Student: The target is the HicA protein from Actinomycetes: MADKQLDGLLKDLESQGFTIERRSRGLFAYSPDRTKAPVAIHLTPSDHRSWLNMLSQLKRAGYIRKRK

The starting antibody Fv, numbered sequentially along each chain, is: VH: QVQLQQSGPRLVRPSQTLSLTCAISGDSINSVGSEWSWIRQSPSRGLEWLGRTIRLIKFNNDYAVSVKSRITVNPDTSRNQFTLQLNSVTPEDTALYYCARFRLLSPAMVIAYWGQGTLVTVSS VL: QSALTQPASVSGSPGQSITISCTGTSSNIGGDGSVSWYQQHPDKAPKVLLYDVSKRLSGVSSRFSGSKSGNTASLTISGLQAEDQADYHCSSTDSNNQTVFGGGTKLTVL

Co-folded model of the target and the binder:
Amino acid sequence: MADKQLDGLLKDLESQGFTIERRSRGLFAYSPDRTKAPVAIHLTPSDHRSWLNMLSQLKRAGYIRKRK
Amino acid sequence: QVQLQQSGPRLVRPSQTLSLTCAISGDSINSVGSEWSWIRQSPSRGLEWLGRTIRLIKFNNDYAVSVKSRITVNPDTSRNQFTLQLNSVTPEDTALYYCARFRLLSPAMVIAYWGQGTLVTVSS
Amino acid sequence: QSALTQPASVSGSPGQSITISCTGTSSNIGGDGSVSWYQQHPDKAPKVLLYDVSKRLSGVSSRFSGSKSGNTASLTISGLQAEDQADYHCSSTDSNNQTVFGGGTKLTVL
Repeated sequence: MADKQLDGLLKDLESQGFTIERRSRGLFAYSPDRTKAPVAIHLTPSDHRSWLNMLSQLKRAGYIRKRK
Repeated sequence: QVQLQQSGPRLVRPSQTLSLTCAISGDSINSVGSEWSWIRQSPSRGLEWLGRTIRLIKFNNDYAVSVKSRITVNPDTSRNQFTLQLNSVTPEDTALYYCARFRLLSPAMVIAYWGQGTLVTVSS
Repeated sequence: QSALTQPASVSGSPGQSITISCTGTSSNIGGDGSVSWYQQHPDKAPKVLLYDVSKRLSGVSSRFSGSKSGNTASLTISGLQAEDQADYHCSSTDSNNQTVFGGGTKLTVL
């Protein structure tokens, strides 16, 4: 689940114009739409709910999921 | 199980380039979110972070303002190592140099592993 | 000249509690900055005790605890033991990804 899924997500986000920045307290995805709030990216293996919540926030920021 | 093994010269002349290597075992330099840093320690300055390379989508580098004009940190994925190059050294650069591994864990967990240290003397 | 200010030395007797302060600015400790604490025995590399202000690395004794308030982070060592005699360093990474250290604190166990 961990590194491969996350690596794929980050590449997908970049292809859609998001930028990934390291902050003091974690990674954040910034939408190309500057009116959207940045979304925290979770690096640790976490429960499925935490992963889905992150994807939901990314979708609100304009992310379009391309894979099943 | 992550180990960092340092190599490089112990004596460097003023105006030369200090070059150190940190070889990684037990993990990949290419791990997502991994951060690889150089830190030095001297009696007069204490611990001083010099720079890092961090694997996001690609490697992004950050350098301490105090050395930004002279420093390069290079990841080498083929050899699973990273290097420090510090140009135009002076005796003020004499220090015990460490490489270190940090990983950003969500939310903001940091795990540090340190190399064994390399005492570099800058003297004519 | 350290970006973070620590007392140069602190001392305590076995069994006592001591606290080491680390003061920075609103751009690091006082803001979004992370806080880490390192223990360093003579001739050894530093070892992470705490990260993210108060979280202990696996295997670190619960005698070590951390907190922050405003621009000041604190490391507290309870039940002081002879092996705790070491140098202690605080660190923070600011919003510009600059990592800074305190000047270090020498803990003497009397």

All structures and binding outcomes here are computed predictions, with no experiments behind them.

Is it correct that the design with VH Ser106 to Asn, VL Ser34 to Arg and VL Asn97 to Ser outperforms the start?

Tutor: No, it is predicted to underperform. Originally, VH Ser106 grazes target Ile41 and His42, VL Ser34 rests on target Ser24, and VL Asn97 hydrogen-bonds to target Arg22's backbone. The variant has no reliable pose, but its added arginine may be unwelcome near target Arg22, Arg23 and Arg25.

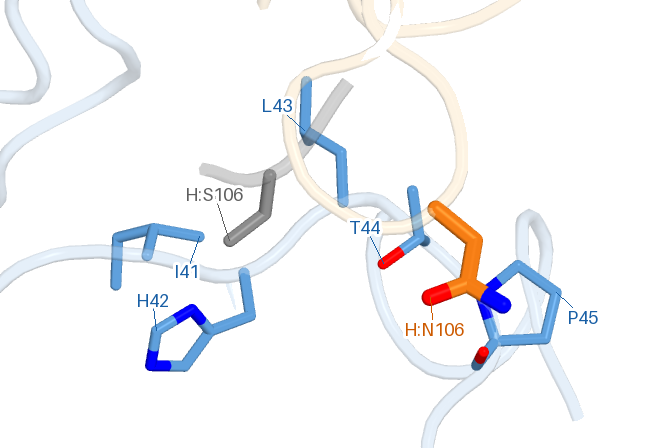
VH Ser106 to Asn is overlaid on the earlier pose near target Ile41 and His42, with the old side chain gray, the new orange and the target blue. These views use one predicted model apiece and draw its polar contacts as dashes; the text goes by what most predictions agree on, which may be fewer bonds.

Student: Are VH Glu35 to Trp and VH Leu104 to Glu expected to enhance or reduce affinity?

Tutor: They are expected to reduce it. They remove a salt bridge to target Arg22 and put a charge where leucine lay against target Arg22 and Leu27. Either could hurt, though the new geometry is uncertain.

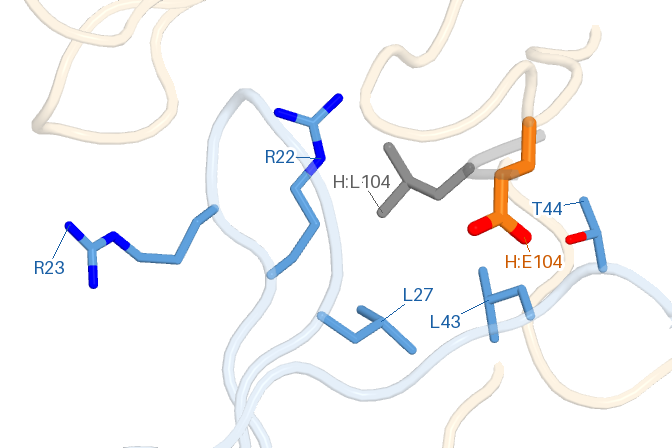
VH Leu104 to Glu is overlaid on the earlier pose near target Arg22 and Leu27.

Student: If VH Arg55 to Gly, VH Leu104 to Arg and VL Asp32 to Ile were the only differences, would binding remain the same?

Tutor: No, predicted binding falls sharply. VH Arg55's salt bridge to target Asp7 and VL Asp32's to target Arg23 become impossible. The new arginine might also repel target Arg22, but no dependable pose shows this.

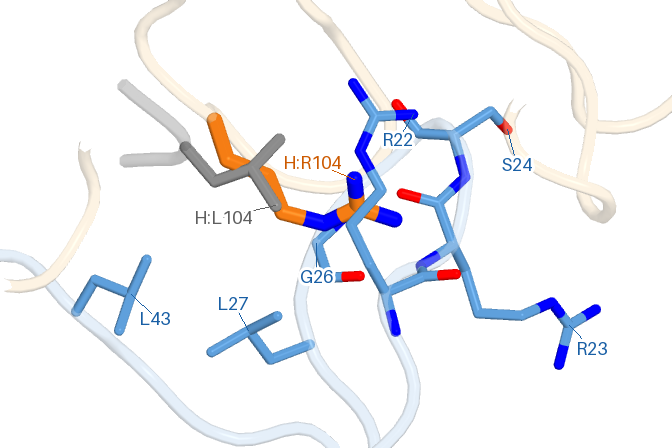
VH Leu104 to Arg is overlaid on the earlier pose near target Arg22 and Leu27.

Student: Is binding preserved, improved or reduced following VH Leu105 to Phe, VL Asp52 to Thr and VL Asn97 to Tyr?

Tutor: Reduced, in the prediction. The original residues meet target Thr44, Arg25 and Arg22, respectively. Their replacements cannot be placed confidently, but neutral threonine cannot keep the aspartate's salt bridge to Arg25.

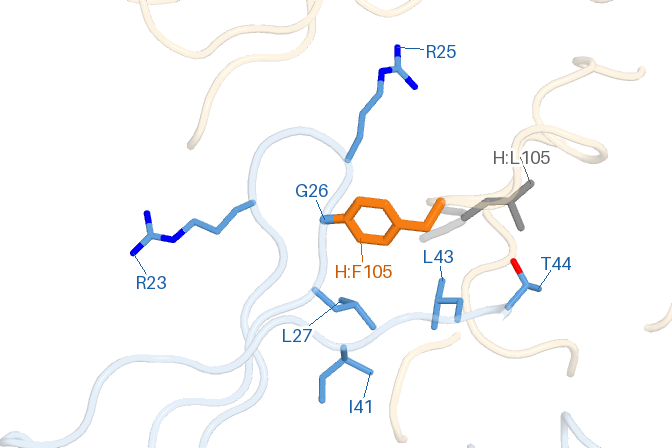
VH Leu105 to Phe appears with target Leu43 and Thr44.

Student: Is the design with VH Ile57 to Val, VH Ala112 to Val and VL Asn97 to Asp an improvement or a regression?

Tutor: A large predicted improvement, and it becomes the incumbent. Where asparagine bonded to target Arg22's backbone, VL Asp97 forms a salt bridge with target Arg23 and a hydrogen bond to target Ser24's backbone. VH Val57 keeps target Leu10 and Glu14 and adds Lys11, while VH 112 still makes no lasting contact. VL Asp32 and Ser34 loosen their hold on target Ser24. An acid plausibly suits this basic stretch, though its contribution is not isolated.

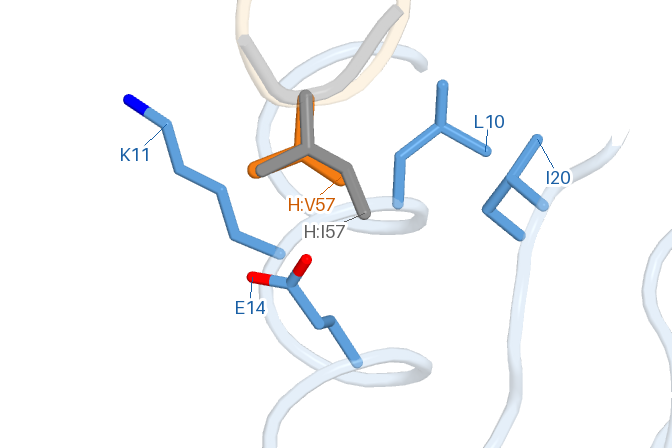
VH Ile57 to Val appears with target Leu10, Lys11 and Glu14.

Student: Does the design with VH Glu35 to Trp and VH Arg52 to Asp bind less well than this incumbent?

Tutor: Yes, far less well by prediction. Both original residues sit by target Arg22. Replacing VH Arg52 removes a like charge, but trading VH Glu35's salt bridge for a bulky ring may outweigh that. No trustworthy pose emerges.

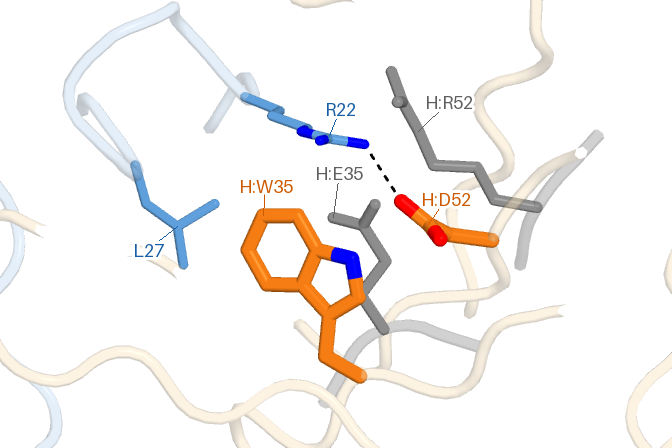
VH Glu35 to Trp and VH Arg52 to Asp appear with target Arg22 and Leu27.

Student: Would the design with VH Leu56 to Met, VH Val57 to Arg and VL Asp32 to Tyr outperform the incumbent?

Tutor: No, it is predicted to underperform badly. VH 56 exchanges target Ile20 and Leu27 for Glu21 and Arg22, and VH 57 leaves the target helix to brush Thr19. VL Tyr32 gains packing against target Arg25, apparently too little to replace the lost hydrophobic contacts.

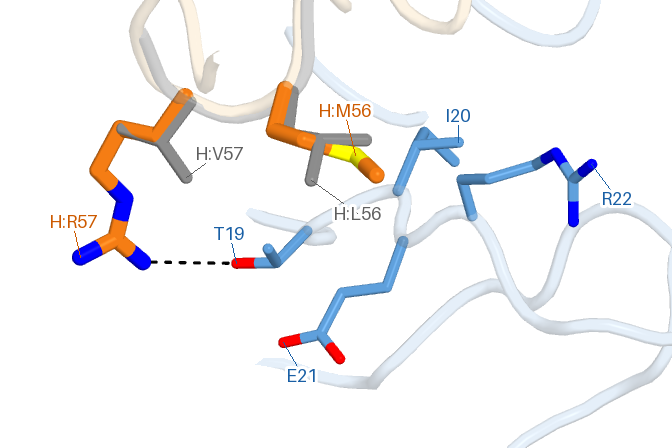
VH Leu56 to Met and VH Val57 to Arg appear near target Thr19 through Arg22, with the old binder overlaid on the new pose.

Student: Should VH Arg55 to Lys and VL Asp32 to Gln enhance or reduce affinity?

Tutor: They are expected to reduce it. Lysine keeps the salt bridge to target Asp7, and VL 32 still only skims target Ser24 and Arg25, so the contacts do not explain the decline.

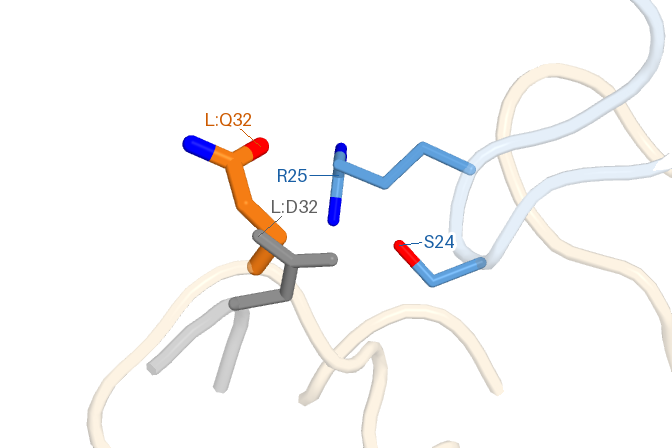
VL Asp32 to Gln appears with target Ser24 and Arg25.

Student: With only VH Ser31 to Thr and VL Asp97 to Ser, would binding stay the same?

Tutor: No, it is predicted to decrease. VH 31 remains marginal beside target Asp3. VL Ser97 bonds to target Arg22's backbone but gives up the salt bridge to target Arg23, a likely cost despite new contacts elsewhere.

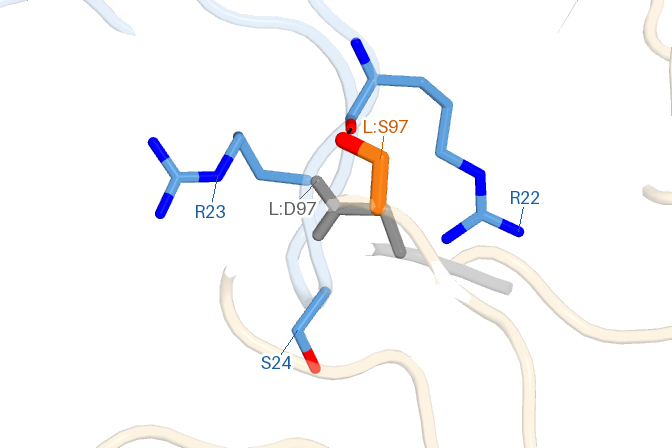
VL Asp97 to Ser appears with target Arg22, Arg23 and Ser24.

Student: Is binding preserved, improved or reduced after VH Gly33 to Phe and VH Phe102 to Leu?

Tutor: Greatly reduced, as modelled. Where glycine made little contact, VH Phe33 lies against target Leu10, Leu27, Ile41 and Leu43, while VH Leu56 loses target Leu27. VH 102 hardly reaches target Arg22 either way. The added packing leaves the drop unexplained, though the loop may need glycine's flexibility.

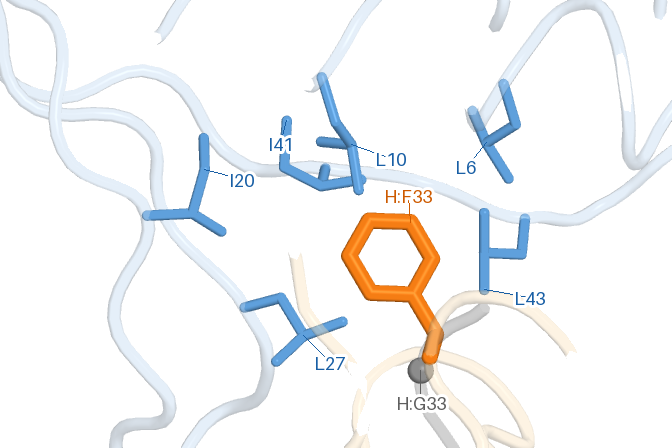
VH Gly33 to Phe appears with target Leu10, Leu27, Ile41 and Leu43.

Student: Are VH Glu35 to Tyr, VL Asp32 to Trp and VL Asp97 to Asn an improvement or a regression?

Tutor: A large predicted regression. The mutations strip away negative charge, including the partners of target Arg22 and Arg23. That probably matters on such a basic surface, although the resulting pose is unresolved.

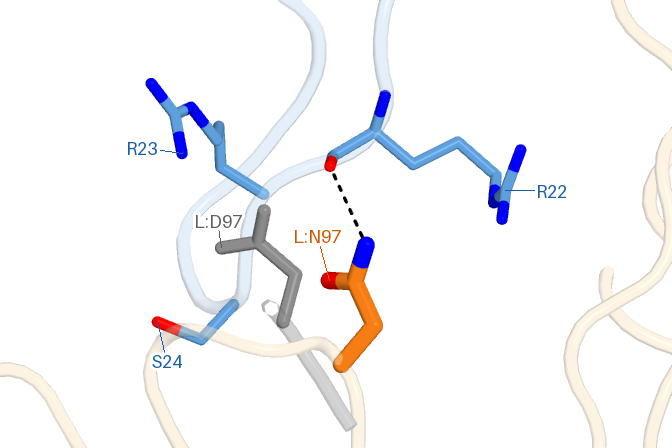
VL Asp97 to Asn appears with target Arg22, Arg23 and Ser24.

Student: Does the design with VH Lys58 to Arg and VH Pro107 to Met bind less well?

Tutor: No, it is predicted to bind better and becomes the incumbent. The lysine had no steady partner, whereas VH Arg58 forms a salt bridge with target Glu14. VH Met107 keeps proline's packing against target Arg25 and adds a hydrogen bond through its own backbone, perhaps helped by losing the constraining ring. VL Asp32 also gains a salt bridge to that arginine. Either mutation could be responsible.

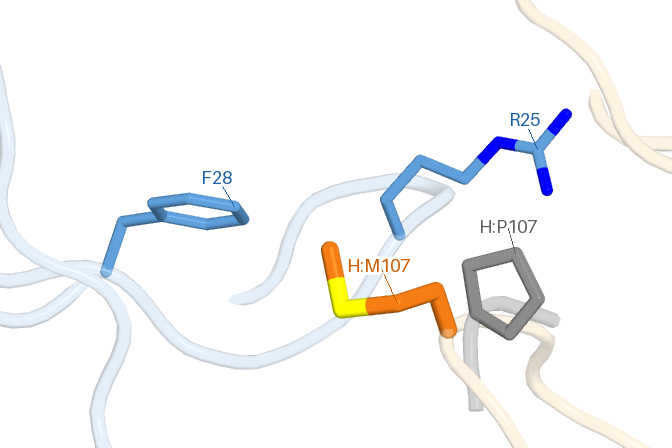
VH Pro107 to Met appears with target Arg25 and Phe28.

Student: Is it correct that VH Asn30 to His, VH Phe102 to Trp and VL Asp97 to His together beat this incumbent?

Tutor: No, the design is predicted to underperform. Both VH positions have little target contact before or after. VL His97 bonds to target Arg22's backbone but loses target Arg23 and Ser24, again suggesting that aspartate matters.

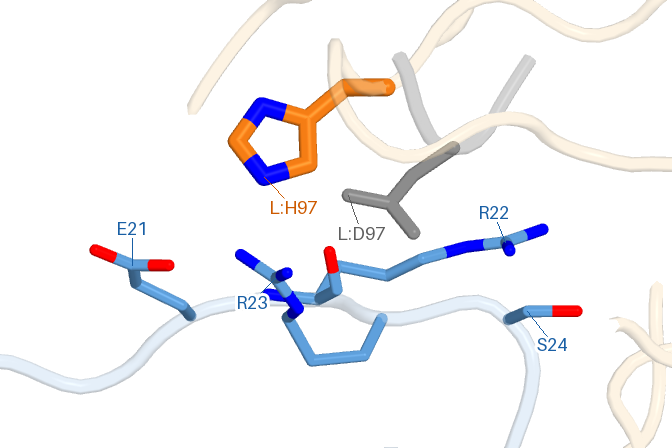
VL Asp97 to His appears with target Arg22, Arg23 and Ser24.

Student: Are VH Glu35 to Phe and VL Ser34 to Val expected to enhance or reduce affinity?

Tutor: They are expected to reduce it greatly. VL Ser34 only grazed target Arg25, so suspicion falls on losing VH Glu35's salt bridge to target Arg22. There is no reliable pose to check.

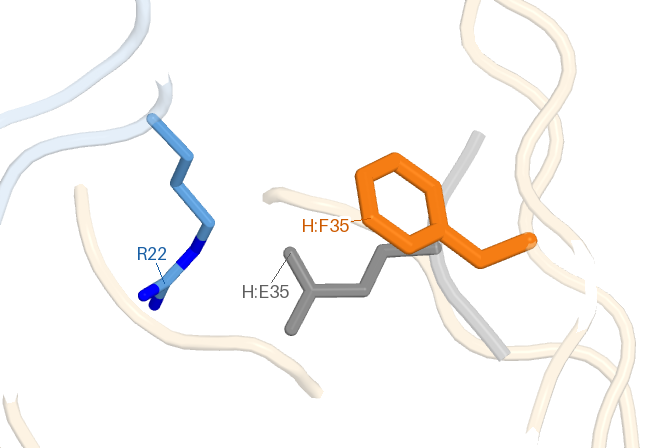
VH Glu35 to Phe appears with target Arg22.

Student: Would binding remain the same with VH Val32 to Lys, VH Val57 to Lys and VL Asp97 to Tyr?

Tutor: No, computed binding drops steeply. The pose shifts: VH 32 leaves target Asp3 and Leu6 and pairs with Glu14, VH 57 loses target Leu10, and VH Arg55 loses target Asp7. VL Tyr97 touches target Arg23 without a salt bridge. The new charge pair seems a poor trade.

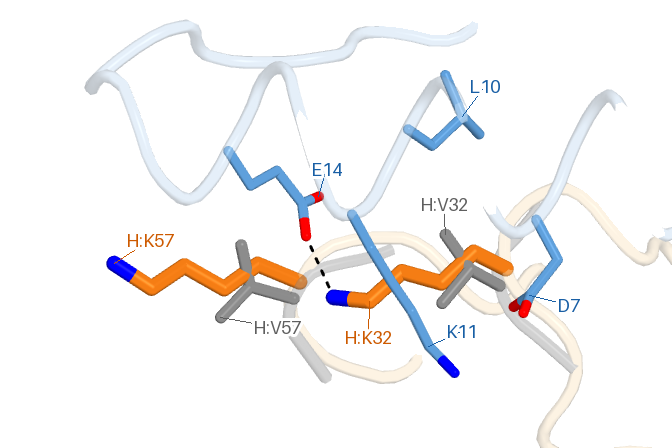
VH Val32 to Lys and VH Val57 to Lys appear near target Asp7, Leu10 and Glu14, with the old binder overlaid on the new pose.

Student: Do VH Met107 to Asp and VH Met109 to Thr preserve, improve or reduce binding?

Tutor: They reduce predicted binding. VH Asp107 keeps the backbone hydrogen bond to target Arg25 but loses the packing and forms no salt bridge. VH 109 trades target Arg22 and Gly26 for Ser24. Long nonpolar side chains may fit better against the arginines' hydrocarbon stems.

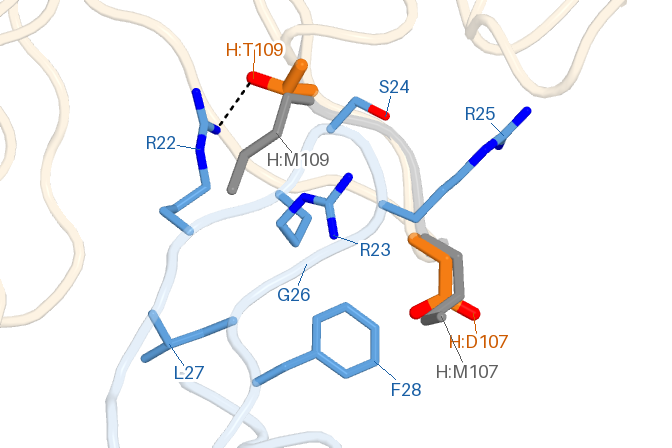
VH Met107 to Asp and VH Met109 to Thr appear with target Arg22 through Phe28.

Student: Is VH Ser31 to Tyr with VL Ser34 to Tyr an improvement or a regression?

Tutor: Neither; it is predicted to perform on par, so the incumbent stays. VH 31 still just brushes target Asp3. VL Tyr34 reaches further than serine, lying against target Ser24 and Arg25 and bonding to the former's backbone, without evident benefit.

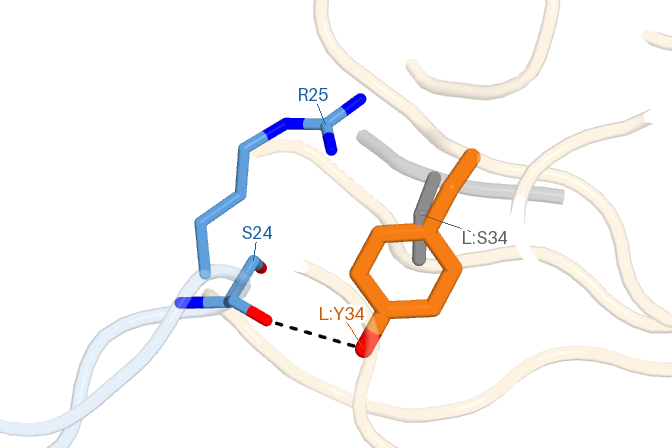
VL Ser34 to Tyr appears with target Ser24 and Arg25.

Student: Does the design with VH Arg52 to Gln and VH Met107 to Ile bind less well?

Tutor: Yes, less well by prediction. Glutamine removes a like charge beside target Arg22 but also loses packing against it, which may be the cost. Isoleucine retains methionine's kinds of contact with target Arg25, though its branched shape could matter too.

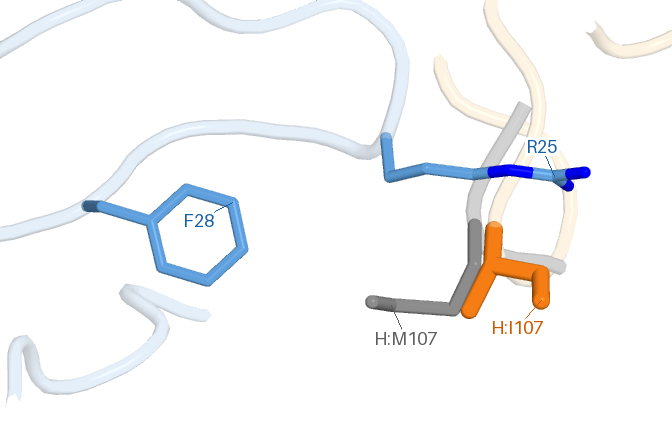
VH Met107 to Ile appears with target Arg25 and Phe28.

Student: Which design is best overall?

Tutor: The incumbent carrying VH Ile57 to Val, Lys58 to Arg, Pro107 to Met and Ala112 to Val, plus VL Asn97 to Asp. It has a confidently modelled interface and is predicted to bind far better than the start.

Its sequence is: VH: QVQLQQSGPRLVRPSQTLSLTCAISGDSINSVGSEWSWIRQSPSRGLEWLGRTIRLVRFNNDYAVSVKSRITVNPDTSRNQFTLQLNSVTPEDTALYYCARFRLLSMAMVIVYWGQGTLVTVSS VL: QSALTQPASVSGSPGQSITISCTGTSSNIGGDGSVSWYQQHPDKAPKVLLYDVSKRLSGVSSRFSGSKSGNTASLTISGLQAEDQADYHCSSTDSNDQTVFGGGTKLTVL

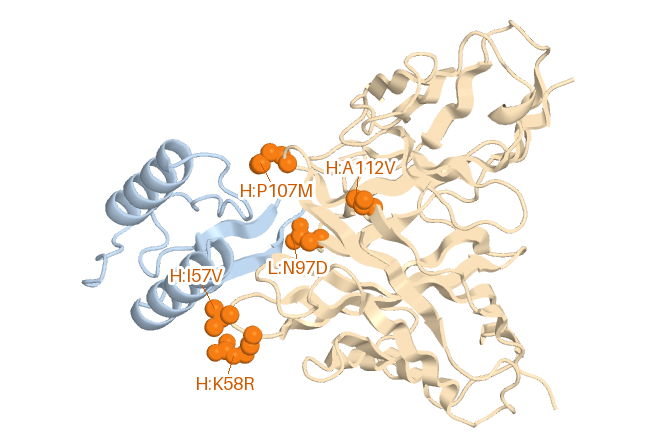
The whole final complex shows the target in pale blue, the binder in pale orange and the side chains that differ from the start as orange spheres.

Student: What does this target want from a binder?

Tutor: The predictions favor acids facing its arginines: VH Glu35 for target Arg22, VL Asp97 for target Arg23, and VL Asp32 and Asp52 for target Arg25. Along the target helix, they favor arginines at VH 55 and 58, paired with target Asp7 and Glu14, and compact valines at VH 32 and 57 against target Leu6 and Leu10. Nonpolar packing completes the interface: VH Leu56 on target Ile20 and Leu27, VH Leu104 on target Gly26 and Leu43, and VH Met107 and Met109 on target Arg25 and Arg22.

Because the mutations come in groups, individual preferences remain inferences. Still, the predictions argue against aromatics at VH 35, giving up the acid at VL 97, a bulky ring at VH 33, and charges at the nonpolar positions VH 32, 57, 104 and 107.